Shaping a minibinder for a Dyella NTF2 family protein

The target is a nuclear transport factor 2 (NTF2) family protein from Dyella, or possibly one domain of it. Its site spans a helix, several strands and nearby loops, mixing hydrophobic and charged side chains.

Target sequence: MKLRTLVLATALMGCLANACYAAEQDAHVMEPVHRFFDALGRQDRNDMLAVVAPAIDITSVQKNALHRLSIEKLADAIAAHRGGAIAEHIDDPVVHVDHDLAVVWAPYKFTIDGRVDHCGTDVLTLGKIKGRWLIIGISDNERKEPCQ

Starting binder, 72 residues: GRRIKTMRELEELVRELAKEAGYDVNEKNVIVIVAEIVKGIDSISDIDALDIEDIEGLKREIDRIYKKYFEQ

Computed backbone of the complex, before any changes:
């Protein structure tokens, strides 16, 4: 009993330490993702771009077409918008991390004045560059309600 | 001509015209299209009113911008 109990306790402690490390890594990856969408809702061009690598595009899959839009163009358009309060809300993101590379699968709702305009999934890729996680790629799609 | 007093009214007109052209647009698309249209106007920051006299010209600009960014 003492040896089997000790082995089980040691294995459990090892599993808890790994889970804490993984959760911490996920949170570090999610920090720039949260900052990006918060900045979008505030229509703050500079804060949106502060967490993004330079010169990336958003590639969207939209009914029978691929759309490409530079992140700078999107940020400029968001900053110029005056037609009502906008927000992109992400729900239950899935994060995978391999050292200095990460991917985030982020279901979203886009709202105007609190009403859902459309939904979809954002797929964000991130790279750790000089100790900082930056968004290095974005792909998405869109659909109408229901969002799930 | 259409007399447009606000950016919201311009967004609604652009949305209306894009849908008439058969484009399936969401609000993010409309925001980008409007931003591109107003870049072509020299003095956009002081719009008390925008008099849109060339609706067919506006439709052509919406078509050009949509195809540039949203059709591939």
């Amino acid at each position: 009993m003492k040896l089997r109990t000790l082995v089980l306790a040691t294995a459990l402690m090892g599993c808890l330490a790994n889970a804490c490390y993984a959760a911490e890594q996920d949170a570090h990856v999610m920090e720039p993702v949260h900052r990006f969408f918060d900045a979008l809702g505030r229509q703050d061009r500079n804060d949106m771009l502060a967490v993004v690598a330079p010169a990336i595009d958003i590639t969207s899959v939209q009914k029978n077409a691929l759309h490409r839009l530079s992140i700078e163009k999107l940020a400029d358009a968001i900053a110029a918008h005056r037609g009502g309060a906008i927000a992109e809300h992400i729900d239950d993101p899935v994060v995978h991390v391999d050292h200095d590379l990460a991917v985030v699968w982020a279901p979203y709702k886009f709202t105007i004045d609190g009403r859902v305009d459309h939904c979809g999934t954002d797929v964000l890729t991130l790279g750790k560059i000089k100790g900082r996680w930056l968004i290095i790629g974005i792909s998405d799609n869109e659909r109408k309600e229901p969002c799930q | 001509g259409r007399r447009i007093k606000t950016m919201r009214e311009l967004e609604e007109l652009v949305r209306e015209l894009a849908k008439e052209a058969g484009y399936d647009v969401n609000e993010k698309n409309v925001i980008v299209i409007v931003a591109e249209i107003v870049k072509g106007i020299d003095s956009i920051s002081d719009i008390d009113a925008l008099d849109i006299e060339d609706i067919e010209g506006l439709k052509r600009e919406i078509d050009r911008i949509y195809k540039k960014y949203f059709e591939q």

All structures and binding outcomes here are predicted, not measured. Each trial alters the current lead, initially the starting binder.

1. What happens when helix 2 takes K28D, V32M and K39L together? The variant is inferior by the score, and the model cannot place it reliably. Binder K28 normally forms a salt bridge with target E88, V32 rests on target L69, and K39 lies near target K73. Turning that bridge into a pair of acids may hurt, though no substitution is tested alone here.

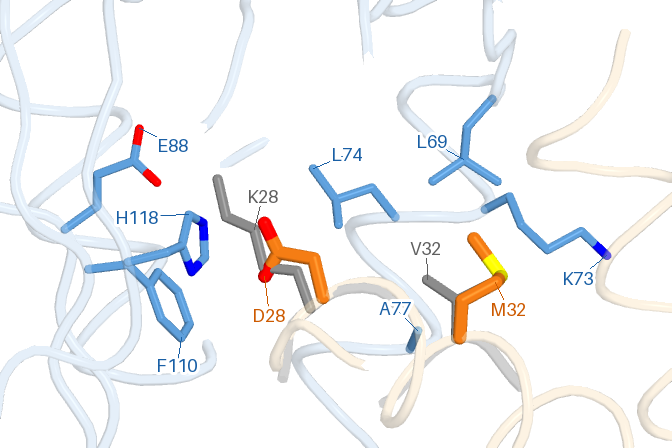
K28D and V32M, overlaid on the earlier pose near target L69, E88 and F110, with old side chains gray, new ones orange and target residues blue. Throughout, dashed lines are the polar contacts of just the one model drawn; a bond that most other predictions lack is treated as absent in the text.

2. How does a larger side chain in helix 2, I31W, fare? It is less likely to bind, by the model. The isoleucine sits against target A77 and H81, whereas the tryptophan variant has no dependable pose. The indole may be too bulky for this space.

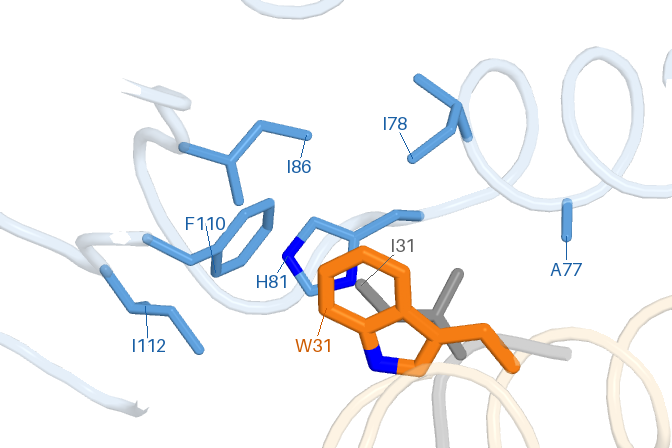
I31W among target A77, I78, H81 and I86.

3. What do E11L in helix 1 and the loop substitutions N26S and E71R do? Together they are inferior by the score, leaving the binder's placement uncertain. In the current lead, E11 hydrogen-bonds to target H81 and N26 to target E142, while E71 only grazes the target. Leucine cannot make the first bond and serine may be too short for the second, so either could contribute.

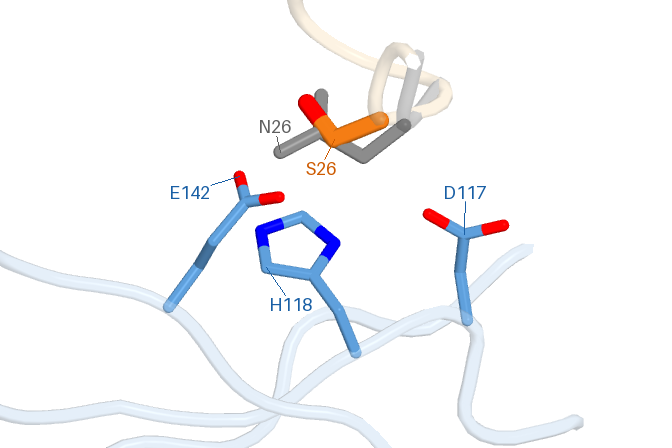
N26S, overlaid on the earlier pose beside target D117, H118 and E142.

4. What if helix 2 gains a polar residue through I31N? By the model, binding is less likely, and no convincing pose emerges. Asparagine is close to isoleucine in size, but burying its amide against target A77 and H81 is probably costly. Alongside the tryptophan result, this suggests that both shape and hydrophobicity matter.

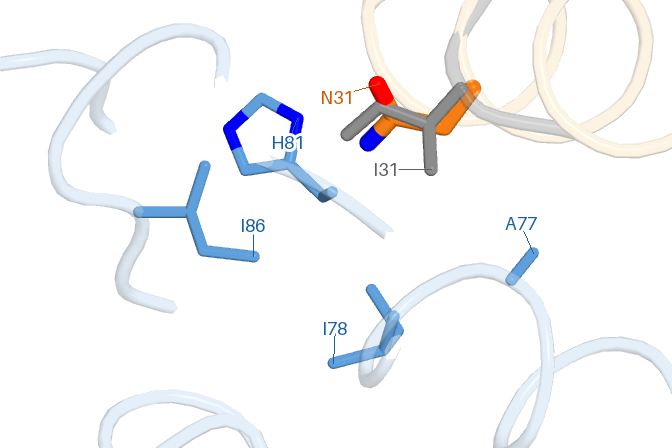
I31N, overlaid on the earlier pose near target A77, I78, H81 and I86.

5. What comes of E27A, at the start of helix 2? The design is far superior by the score and becomes the current lead. The glutamate sits near another acid, target D117. Alanine keeps the backbone hydrogen bond to D117 and the packing against it and target I112, and adds target F110. Binder R15 also gains a salt bridge to D117, so repulsion appears to give way to attraction.

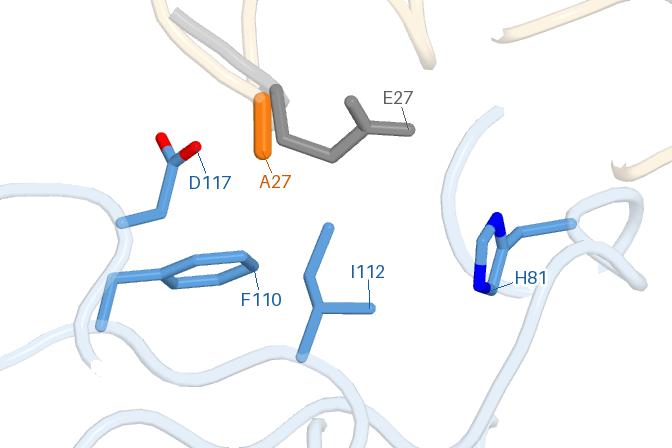
E27A beside target F110, I112 and D117.

6. How do E11L, A27L and F70Y, one in each helix, compare? This variant is far less likely to bind, by the model, and has no reliable pose. Leucine may crowd the space that binder A27 occupies by target F110 and I112. However, E11L also removes a hydrogen bond to target H81, and F70Y alters a ring lying on target H67, so the cause stays open.

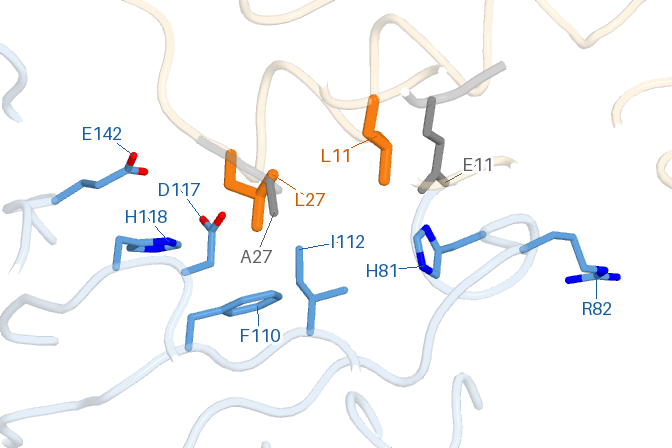
A27L and E11L near target H81, F110, I112 and D117.

7. Does pairing A27K with E36Y in helix 2 change the picture? The pair is far inferior by the score. Lysine might seem a natural partner for target D117, yet the model finds no trustworthy arrangement. Its length may be a problem there, or the cost may come from removing binder E36's salt bridge to target K73.

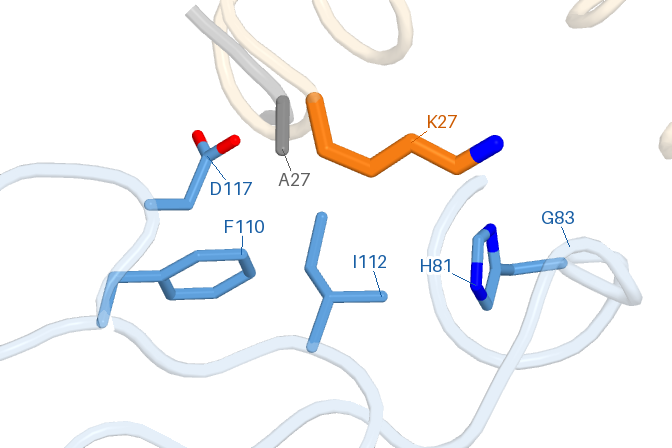
A27K near target F110, I112 and D117.

8. What does K28D do on its own? It makes binding far less likely, by the model, with no well-defined pose. This helix 2 lysine lies along target F110 and H118 and pairs with target E88. Aspartate is shorter and oppositely charged, so it probably sacrifices packing while repelling E88.

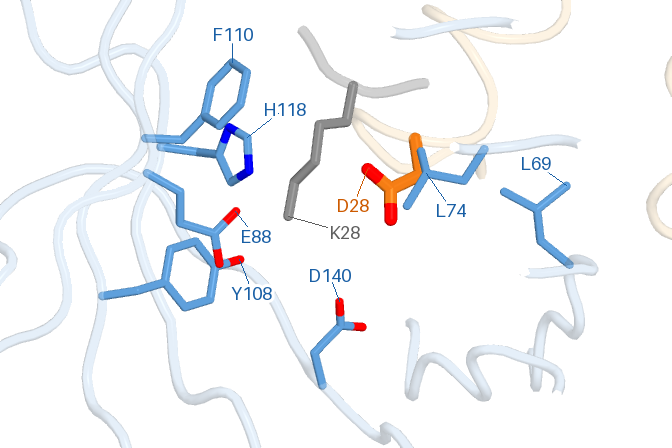
K28D among target E88, F110, H118 and D140.

9. How does helix 2 respond to I31V and A35E? The result is far inferior by the score. In the current lead, I31 touches target A77, I78, H81 and I86, while valine reaches only A77. Binder E35 gains a salt bridge to target K73, but binder R15 loses its bridge to target D117. The new pairing apparently cannot offset such losses.

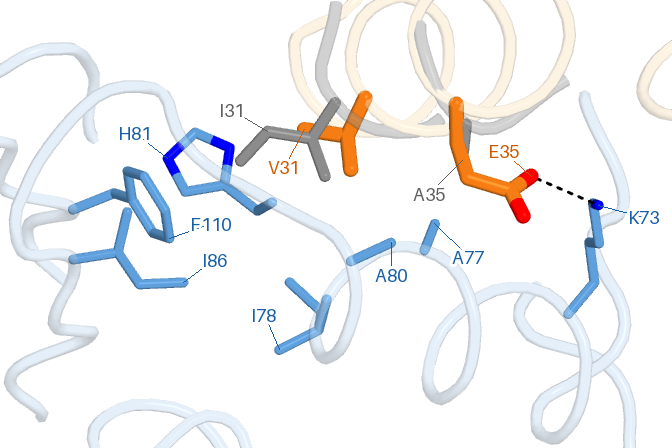
I31V and A35E near target K73, A77, I78, H81 and I86.

10. What follows from D24Y in a loop, I31L in helix 2 and F70Q in helix 3? By the model, this design is far less likely to bind, and its pose shifts. Binder Y24 reaches target Q62 and H67 but gives up a salt bridge to target K63. L31 retains only target H81, and Q70 makes no lasting contact. Leucine's different branching may fit poorly, although the effects are entangled.

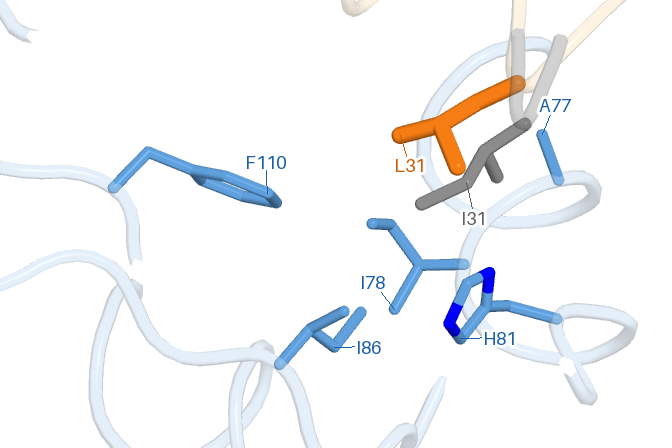
I31L among target A77, I78, H81 and I86.

11. What about M7Y in helix 1, with N29H and A35F in helix 2? The combination is superior by the score, and all three carry forward. Binder Y7 adds target H81 to the existing R82 contact, while H29 preserves a hydrogen bond to target Q62. F35 covers target K73, D76, A77 and A80, where alanine meets only A77. Broader aromatic packing plausibly outweighs the backbone hydrogen bonds lost at binder F70 and Q72.

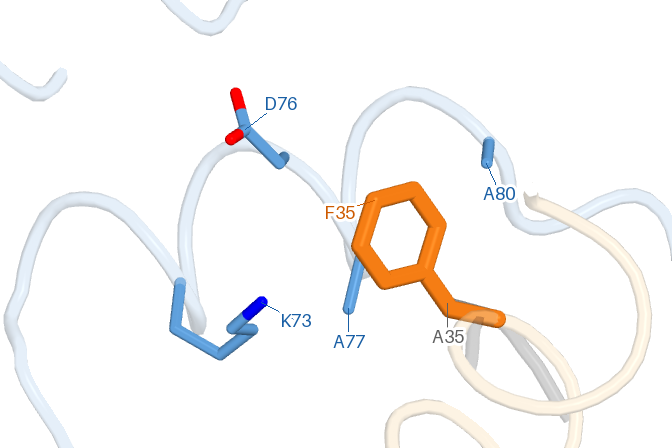
A35F beside target K73, D76, A77 and A80.

12. Where do E11Y in helix 1 and L50E in a loop take the design? It is more likely to bind, by the model, and becomes the current lead. Binder Y11 packs against target H81 in place of glutamate's hydrogen bond. Binder position 50 has no steady target contact either way. Ring packing could explain the gain, but an indirect contribution from E50 remains possible.

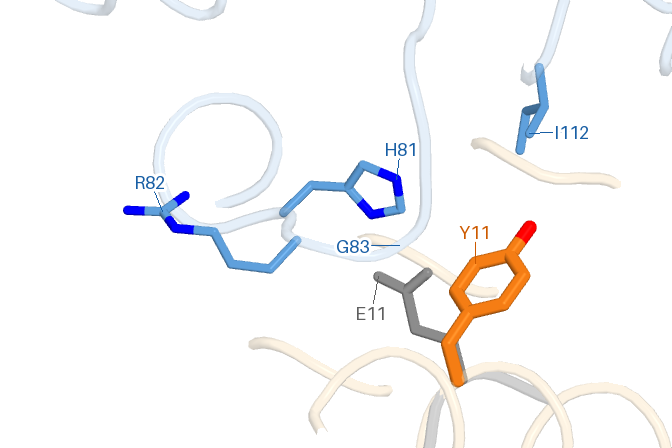
E11Y near target H81, R82, G83 and I112.

13. Does adding a hydroxyl in helix 2, through F35Y, matter? The variant is about level by the score, so the current lead keeps F35. Tyrosine covers the same target residues, K73, D76, A77 and A80, and binder Y7 gains a hydrogen bond to target H81. The shared ring seems to be what counts.

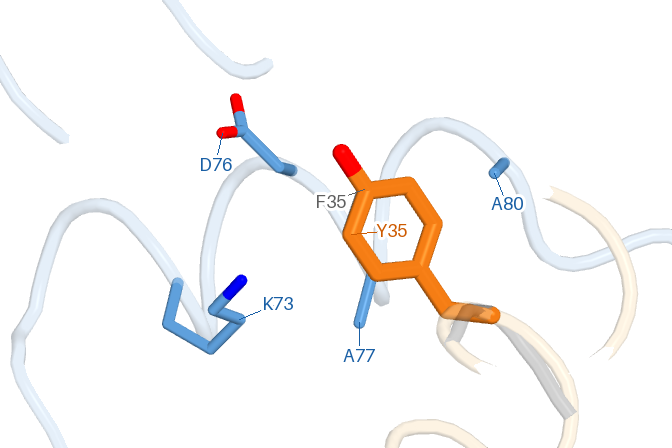
F35Y beside target K73, D76, A77 and A80.

14. What if Y7M and F35A restore two starting residues while H29F introduces a new one? The design is far inferior by the score, and the binder shifts. M7 keeps only target R82 and A35 only target A77. Binder H29, which by now hydrogen-bonds to target E142, gives way to a ring against target S60, H67 and L69. Reduced packing at 7 and 35 and the missing polar bond may all contribute.

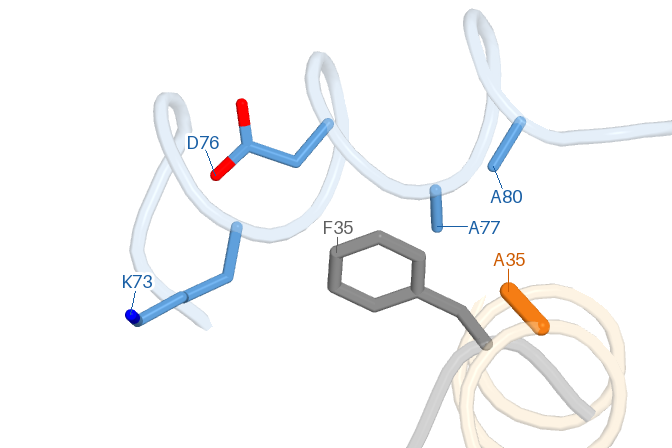
F35A beside target K73, D76, A77 and A80.

15. How do K28W and F35K in helix 2 fare with the terminal Q72I? Binding becomes far less likely, by the model. Binder W28 reaches target I58, L74 and F110 but cannot form the salt bridge to target E88. K35 retains only target A77 and A80, while I72 spreads over target L66, H67 and R68. New hydrophobic contacts seem a poor exchange for the charge pair and the ring at 35.

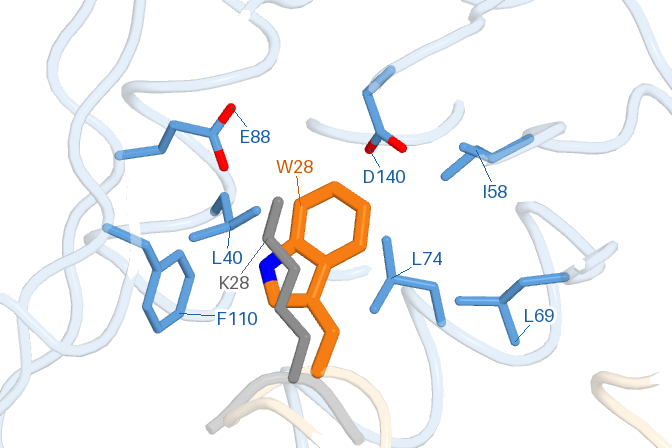
K28W among target I58, L74, E88 and F110.

16. What is the effect of Y7P and K19R in helix 1, plus F70L in helix 3? By the score, the variant is inferior. Binder positions 7 and 11 both lose target H81, and binder D24 loses its salt bridges to target K63 and K144. R19 pairs with target E142 but approaches the like-charged K144, and L70 gains a backbone hydrogen bond to target R68. The losses apparently dominate, and proline may also strain the helix.

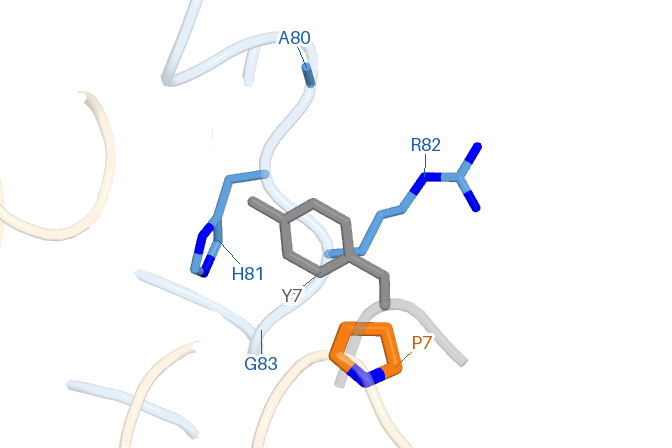
Y7P near target A80, H81, R82 and G83.

17. What do Y7F, K28A and F70Y, spread across the three helices, produce? The design is far less likely to bind, by the model, and adopts a different pose. Binder F7 moves to target A85, I112 and D113, while A28 and Y70 merely brush the target. Losing the lysine's bridge to target E88 is a plausible cause, consistent with the other substitutions at 28.

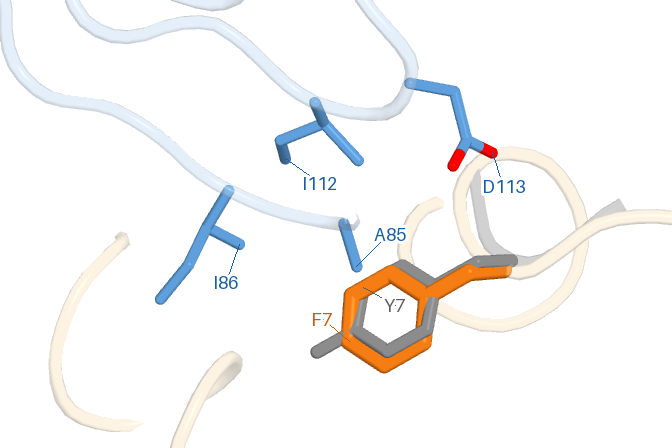
Y7F near target A85, I112 and D113, with the old binder overlaid on the new pose.

The best design comes from trial 12. It carries M7Y, E11Y, E27A, N29H, A35F and L50E, and is far superior to the start by the score, with a confidently predicted interface.

Final sequence: GRRIKTYRELYELVRELAKEAGYDVNAKHVIVIVFEIVKGIDSISDIDAEDIEDIEGLKREIDRIYKKYFEQ

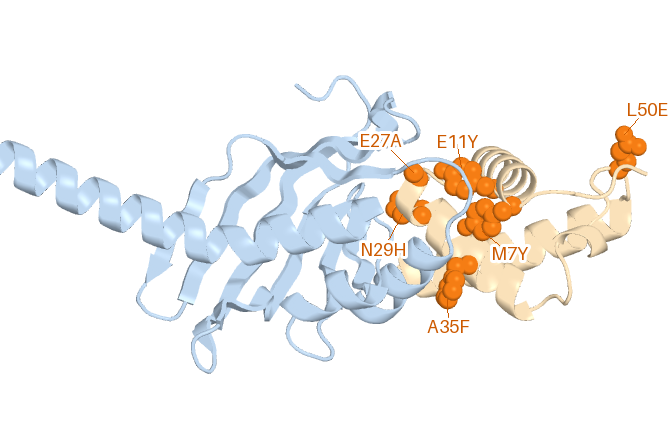
The final complex, with the target pale blue, the binder pale orange and side chains that differ from the start as orange spheres.

The predictions favor an interface centered on binder helix 2. They prefer a small, neutral alanine at 27 beside target D117, a lysine at 28 to reach target E88, and an isoleucine at 31 against target A77, I78 and H81. At 35, phenylalanine and tyrosine serve about equally along the target helix.

Support for other binder positions comes from combined substitutions and is less certain. The model leans toward tyrosines at 7 and 11 around target H81, hydrogen-bonding residues at 26 and 29 near target E142, and acids at 24 and 36 facing target lysines. Binder R8 and R15 add predicted salt bridges to target D113 and D117. The predictions argue against an acid at 27, and perhaps any long side chain there, against replacing K28 or reshaping I31, and against giving up the ring at 35.